# Mutating a nanobody against dynein regulatory complex protein 8-like

The surface covered by the starting nanobody consisted of two helices and the stretch between them, where acidic and lysine side chains lay among hydrophobic ones. It belonged to dynein regulatory complex protein 8-like from Cydia, and the sequence used may be a single domain of that protein.

Target: MAKNEPKIQANNDMEKKIMEEFEVFDHSGKQVVDVREIGTILRSLGCCPTEAEVQEVILATENKEATGNIPLSNFLPYMCKVLMEHR

Starting nanobody: QVQLVESGGGSVQAGGSLRLSCAASGNTYRIFNMGWFRQAPGKEREGVAALTVYNGKTYYADSVKGRFTVSLDNAKNTVYLQMNSLKPEDTALYYCAAGVRVDVDDYLSPSEYDYWGQGTQVTVSA

Backbone model:
Amino acid sequence: MAKNEPKIQANNDMEKKIMEEFEVFDHSGKQVVDVREIGTILRSLGCCPTEAEVQEVILATENKEATGNIPLSNFLPYMCKVLMEHR
Amino acid sequence: QVQLVESGGGSVQAGGSLRLSCAASGNTYRIFNMGWFRQAPGKEREGVAALTVYNGKTYYADSVKGRFTVSLDNAKNTVYLQMNSLKPEDTALYYCAAGVRVDVDDYLSPSEYDYWGQGTQVTVSA
């Protein structure tokens, strides 16, 4: 399923930080990253995830086609929730 | 890994009210969406109300809009369904459901949910 969605913009400092670290790995410029980068992105945000926690992030945020891509539109709300709940 | 337990069902006269509760336990940090579903005898399970944990946005079936309100108590990991102006056609087994995915096409579709309670009966007499 292909959707033309507008680019996401940050509404606060937390979102800005998440988007900045995500952008490092957004090689296509389409606000998506490879699932293999998620562990690194989480560590750059100051998290220390276990392997199981990385897989939970992928399960919750990978595109529905399961093609190995994570859109920012899924990652940003997920990380906002996680960071708000566990400081 | 997530357990859901509904309560608050019962019998009530038409026009009455009931409040259902769904307590979540286990790995509740995984829950991104919560929903209420119902199934009357001989019918398919249908979505009633849902909400997203992230931003509190709510969704309702047309048949219950203005009568039912879904809400969340984050501190207790408990979602509620306030049911007002109940009608005999609201009679059903009501289920709580929880989903782990951020993106959802239809928040009232059972296929979008990963964990289910055993249900609580609501009976509305004419």

All structures and effects on binding were computational predictions, and none was measured. Numbering is sequential along each chain, without an antibody scheme. Each variant was built on the incumbent, the best design at that point.

## 1. Y29Q/F32W

In the binder's CDR1, Y29 lay against and hydrogen-bonded to target E56, and its backbone bonded to target K81. Binder F32 rested on target P77, Y78 and K81. Predicted binding after Y29Q/F32W was far worse than that of the starting design, which remained the incumbent. No reliable pose emerged. Losing the tyrosine ring or forcing a larger indole against the helix could each have contributed.

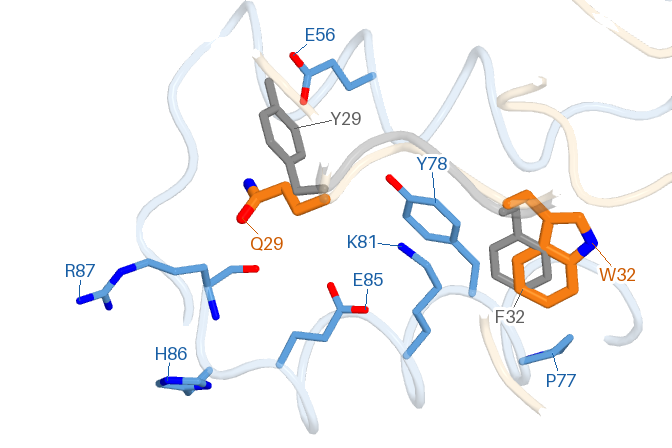
Y29Q/F32W, with old side chains in gray, new ones in orange, and target residues including E56, P77, Y78 and K81 in blue. In every panel, a dashed line is a polar contact in that particular model; the text follows the consensus of the predictions, so the two can differ.

## 2. Y29L/F32W

Leucine replaced binder Y29, the partner of target E56, while tryptophan again replaced F32 over target P77, Y78 and K81. In the prediction, Y29L/F32W seemed unfavorable to binding and was dropped. Its placement was uncertain, but the setback was smaller than with Y29Q/F32W, suggesting that alongside binder W32, nonpolar leucine stood in for the ring better than glutamine.

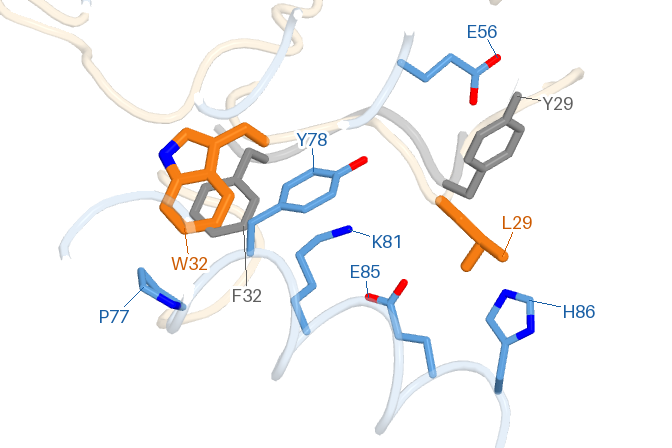
Y29L/F32W beside target E56, P77, Y78 and K81.

## 3. Y54S/D103W

Binder Y54 in CDR2 touched target P77 and C80. In CDR3, D103 touched target K64 and N74, hydrogen-bonding to the latter. The Y54S/D103W variant was predicted to bind far less strongly than the incumbent and was discarded. It could not be placed with confidence, so the cost of removing one ring could not be separated from that of adding another at a polar contact.

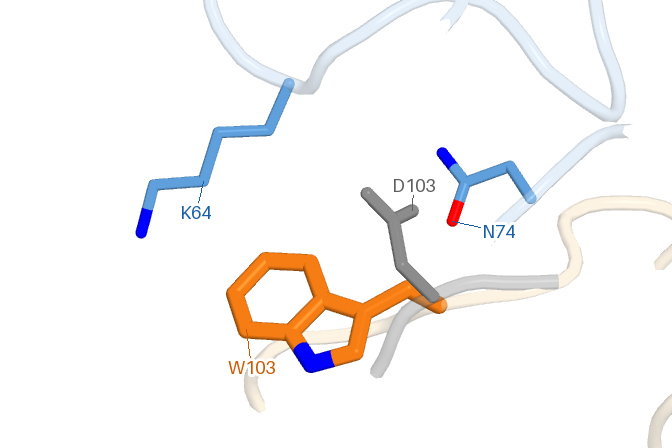
D103W with target K64 and N74.

## 4. Y29D/I31V

Binder Y29 and I31 both made backbone hydrogen bonds to target K81, and the tyrosine also engaged target E56. Here Y29D/I31V lowered predicted binding, and the starting design stayed. The new contacts were unresolved. A short carboxylate would plausibly be a poor partner for glutamate, though the smaller valine may have shared the blame.

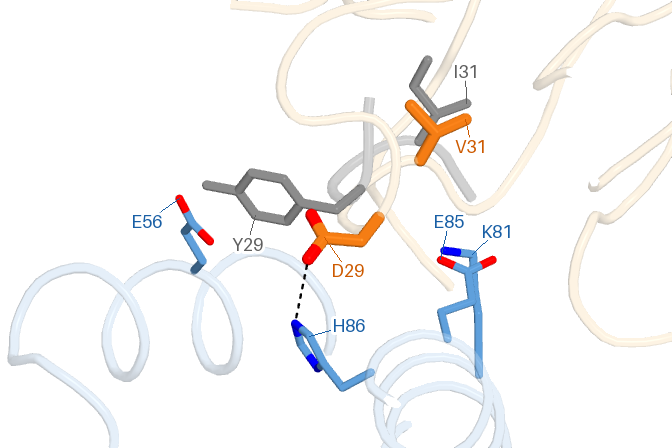
Y29D/I31V near target E56, K81, E85 and H86.

## 5. F32M/V100L

Binder F32 covered target P77, Y78 and K81, while V100 in CDR3 sat against target L59. Computed binding after F32M/V100L was better than that of the starting design, and this variant became the incumbent.

Binder M32 retained contact with target Y78 and K81, whereas L100 only grazed target A60. Binder Y29 stopped packing against target E56 but kept its hydrogen bond. These contacts did not explain the gain. Flexible methionine may have fitted the helix more easily, but neither mutation was tested alone.

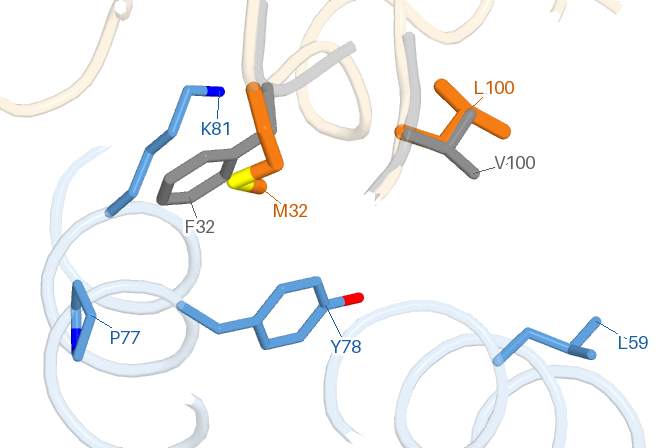
F32M/V100L with target L59, P77, Y78 and K81.

## 6. I31F/Y54F

Binder I31 reached target K81 through its backbone, and binder Y54 leaned on target P77. Placed in the incumbent, I31F/Y54F appeared strongly unfavorable to modelled binding and was not kept. No dependable pose was obtained. Added bulk may have distorted CDR1, or the tyrosine hydroxyl may have mattered in a way the contacts did not reveal.

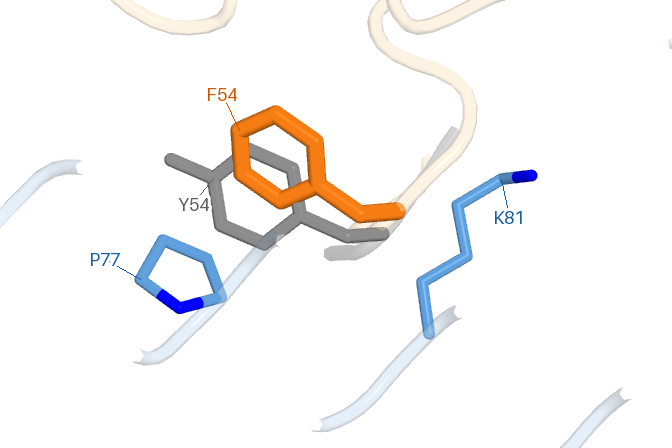
Y54F beside target P77 and K81.

## 7. Y29F/V102R

Binder Y29 hydrogen-bonded to target E56 and, by its backbone, to K81. Binder V102 nestled against target N74 and Y78 and shared a backbone-to-backbone hydrogen bond with A60. The Y29F/V102R variant was computed to bind much more weakly than the incumbent and was rejected.

Its geometry was uncertain. Phenylalanine has no hydroxyl to offer a glutamate, and a long, charged arginine probably suited the valine's site poorly.

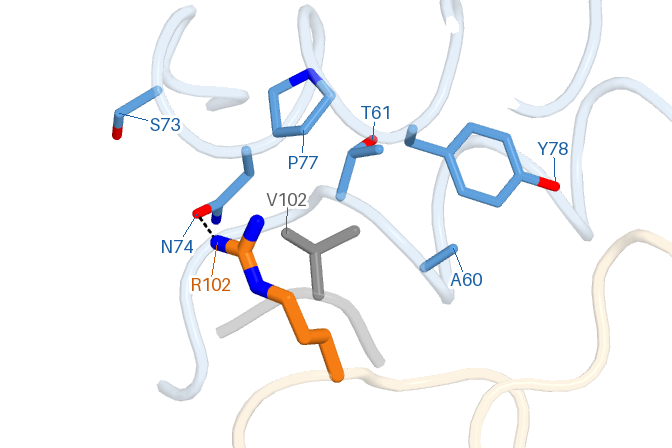
V102R among target A60, N74, P77 and Y78.

## 8. Y29R/I31T

These mutations replaced binder Y29, which bonded to target E56, and I31, which like Y29 held target K81 through its backbone. Y29R/I31T reduced predicted binding, leaving the incumbent in place.

Both backbone bonds survived, but binder R29 formed no salt bridge to replace the hydrogen bond with target E56, a likely source of the decline. Farther away, binder D103 gained a backbone hydrogen bond to target K64 and lost its packing against N74.

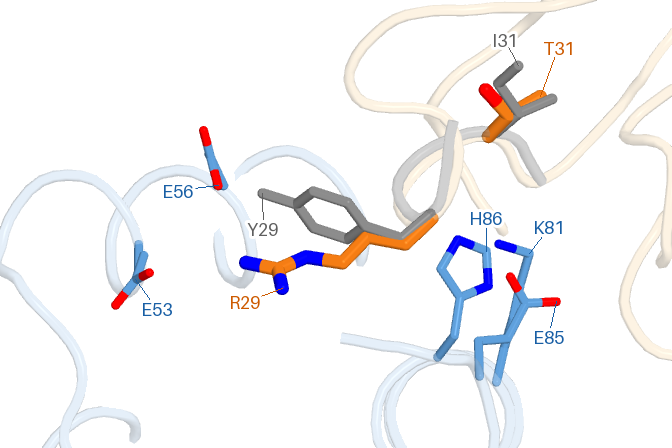
Y29R/I31T near target E53, E56, K81 and E85.

## 9. R101F/D103Y

Binder R101 hydrogen-bonded to the backbone of target L59 and E62, and binder D103 lay against target K64 and N74. Expected binding after R101F/D103Y was far poorer than the incumbent's, and the pair was set aside. There was no trustworthy pose. Phenylalanine cannot donate side-chain hydrogen bonds to backbone carbonyls as arginine does, which may account for part of the loss.

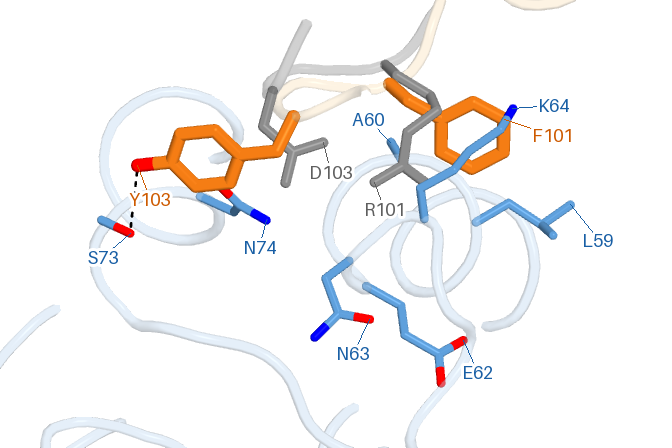
R101F/D103Y with target L59, E62, K64 and N74.

## 10. M32V

Binder M32 had been resting on target Y78 and K81. On its own, M32V seemed highly unfavorable to predicted binding, so methionine stayed. The variant could not be positioned reliably. Short, β-branched valine probably failed to reach a surface that both methionine and phenylalanine had covered.

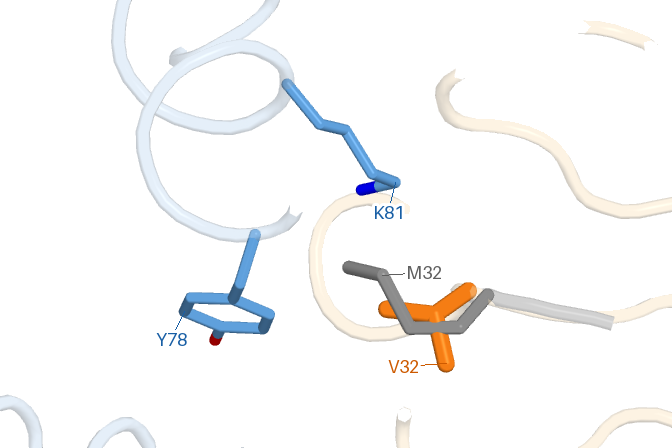
M32V beside target Y78 and K81.

## 11. D103Q

Binder D103 touched target K64 and N74, with no hydrogen bond to either in the incumbent. The D103Q variant was predicted to bind more strongly and became the new incumbent.

Binder Q103 stayed against target K64 and hydrogen-bonded to its backbone, as well as to target E65 and N74. Glutamine is longer than aspartate, neutral and able to donate hydrogen bonds, which likely suited this partly acidic loop. The gain came even though binder D105 now lay near the like charge of target E65.

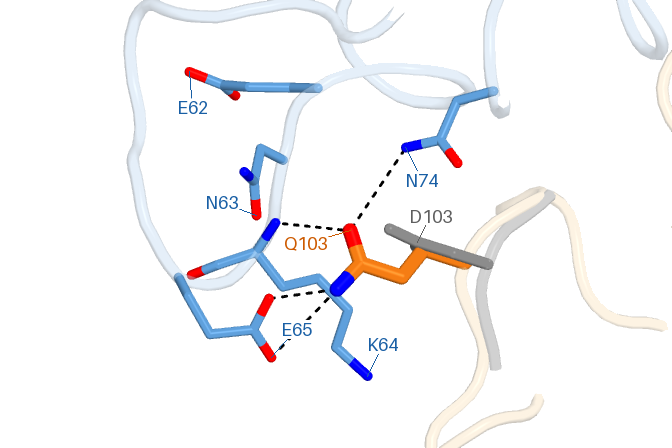
D103Q with target K64, E65 and N74.

## 12. R101Y/V102I

Binder R101 bonded to the backbone of target L59. Its neighbor V102 paired with the backbone of target A60 and touched N74 and Y78. Here R101Y/V102I sharply lowered computed binding and was abandoned. The contacts could not be determined. Losing arginine was a plausible cause, although the larger isoleucine might also have crowded the backbone pairing.

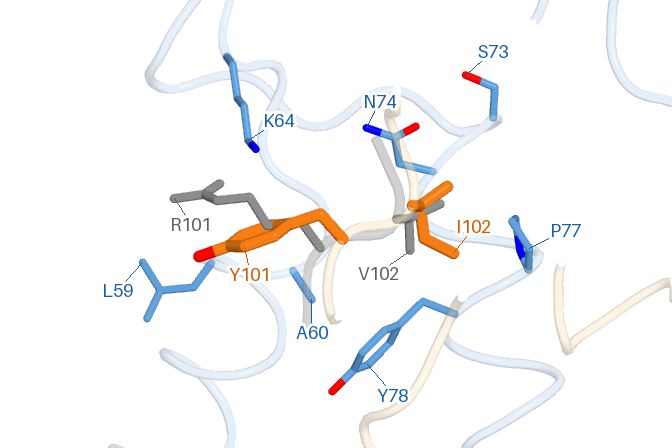
R101Y/V102I among target L59, A60, N74 and Y78.

## 13. Y29E

Binder Y29 bonded to target E56 and K81 and, in this incumbent, also touched target R87. Modelled binding after Y29E was worse than that of the incumbent, so tyrosine was retained. Binder E29 kept only the backbone bond to target K81. This single mutation suggested that the tyrosine side chain itself contributed, probably through a ring and a hydrogen-bond donor that glutamate lacks.

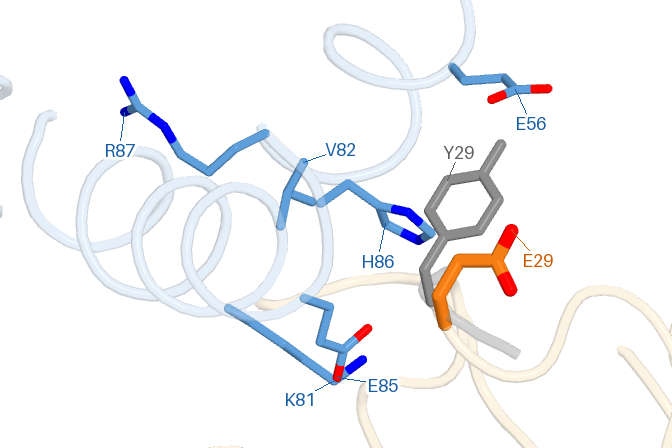
Y29E near target E56, K81, E85 and R87.

## 14. V53L/D105W

Binder V53 in CDR2 touched target K81. Binder D105 formed a salt bridge with target K64 but sat close to acidic E65. In the prediction, V53L/D105W appeared favorable to binding, and both mutations were carried forward.

Binder L53 still met target K81, and W105 lay across target K64 and E65. Binder Q103 gained packing against target N74 and lost its bond to E65, while binder E112 lost its salt bridge to target K64. Covering the loop with an indole and removing a repulsion may have outweighed the lost ion pairs, although leucine's share was not isolated.

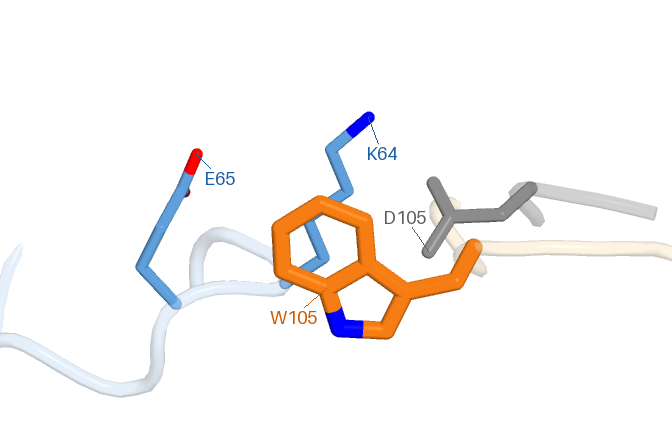
D105W with target K64 and E65.

## 15. I31H/W105Y

Binder I31 made its backbone bond to target K81, and binder W105 covered target K64 and E65. The I31H/W105Y variant was expected to bind far less strongly than the incumbent and was dropped. No convincing pose was found. Polar histidine may have unsettled CDR1, or the smaller tyrosine ring may have covered the target loop less well.

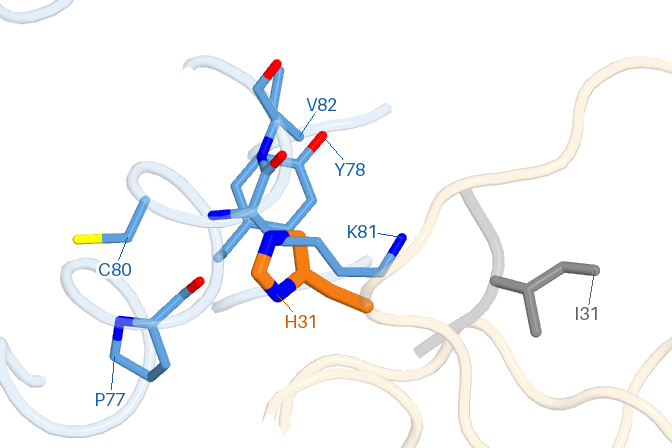
I31H, with the variant laid onto the earlier design's pose, near target P77, Y78 and K81.

## 16. R101V

Binder R101 lay along target L59 and hydrogen-bonded to its backbone. Here R101V greatly lowered predicted binding, and arginine was kept.

Binder V101 touched only target A60, and the losses spread. Binder Y29 lost its hydrogen bond to target E56, binder R30 its packing on that residue, and binder Q103 its bond to the backbone of target K64. Arginine therefore seemed to seat the wider interface, consistent with the large declines in both paired variants that removed it.

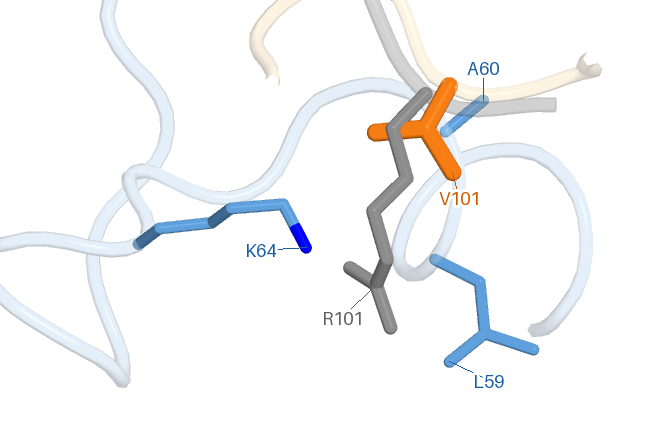
R101V beside target L59, A60 and K64.

## The resulting design

The best design was variant 14, carrying F32M/V53L/V100L/D103Q/D105W. It was predicted to bind far better than the starting nanobody, and its interface was modelled with confidence.

Final nanobody: QVQLVESGGGSVQAGGSLRLSCAASGNTYRIMNMGWFRQAPGKEREGVAALTLYNGKTYYADSVKGRFTVSLDNAKNTVYLQMNSLKPEDTALYYCAAGLRVQVWDYLSPSEYDYWGQGTQVTVSA

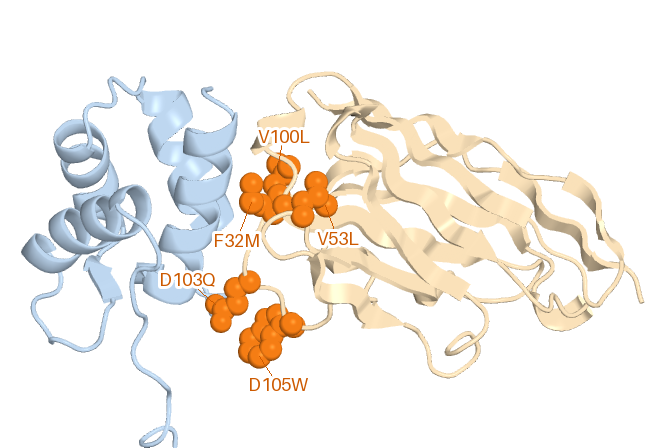
The whole final complex, with the target in pale blue, the binder in pale orange and side chains that differ from the start as orange spheres.

## What this target wants from a binder

The predictions favored a CDR3 that gripped the target's backbone, with binder R101 bonding to target L59 and compact V102 pairing with target A60 beside N74 and Y78. At binder position 103, a neutral amide reaching target K64 and N74 did better than aspartate. The favored design also placed W105 over target K64 and E65, L100 on target L59 and L53 on target K81, though each arrived with another mutation.

In CDR1, the predictions favored tyrosine at 29, joining binder R30 against target E56, and a long, flexible hydrophobic side chain at 32 over target Y78 and K81. The backbones of binder residues 29 and 31 also held that lysine.

The clearest binder changes to avoid were R101V, M32V and Y29E, each predicted to weaken binding on its own. Replacing I31, Y54 or V102, or introducing tryptophan at 32 or an aromatic residue at 103, was also disfavored, but only in pairs that left the responsible mutation uncertain.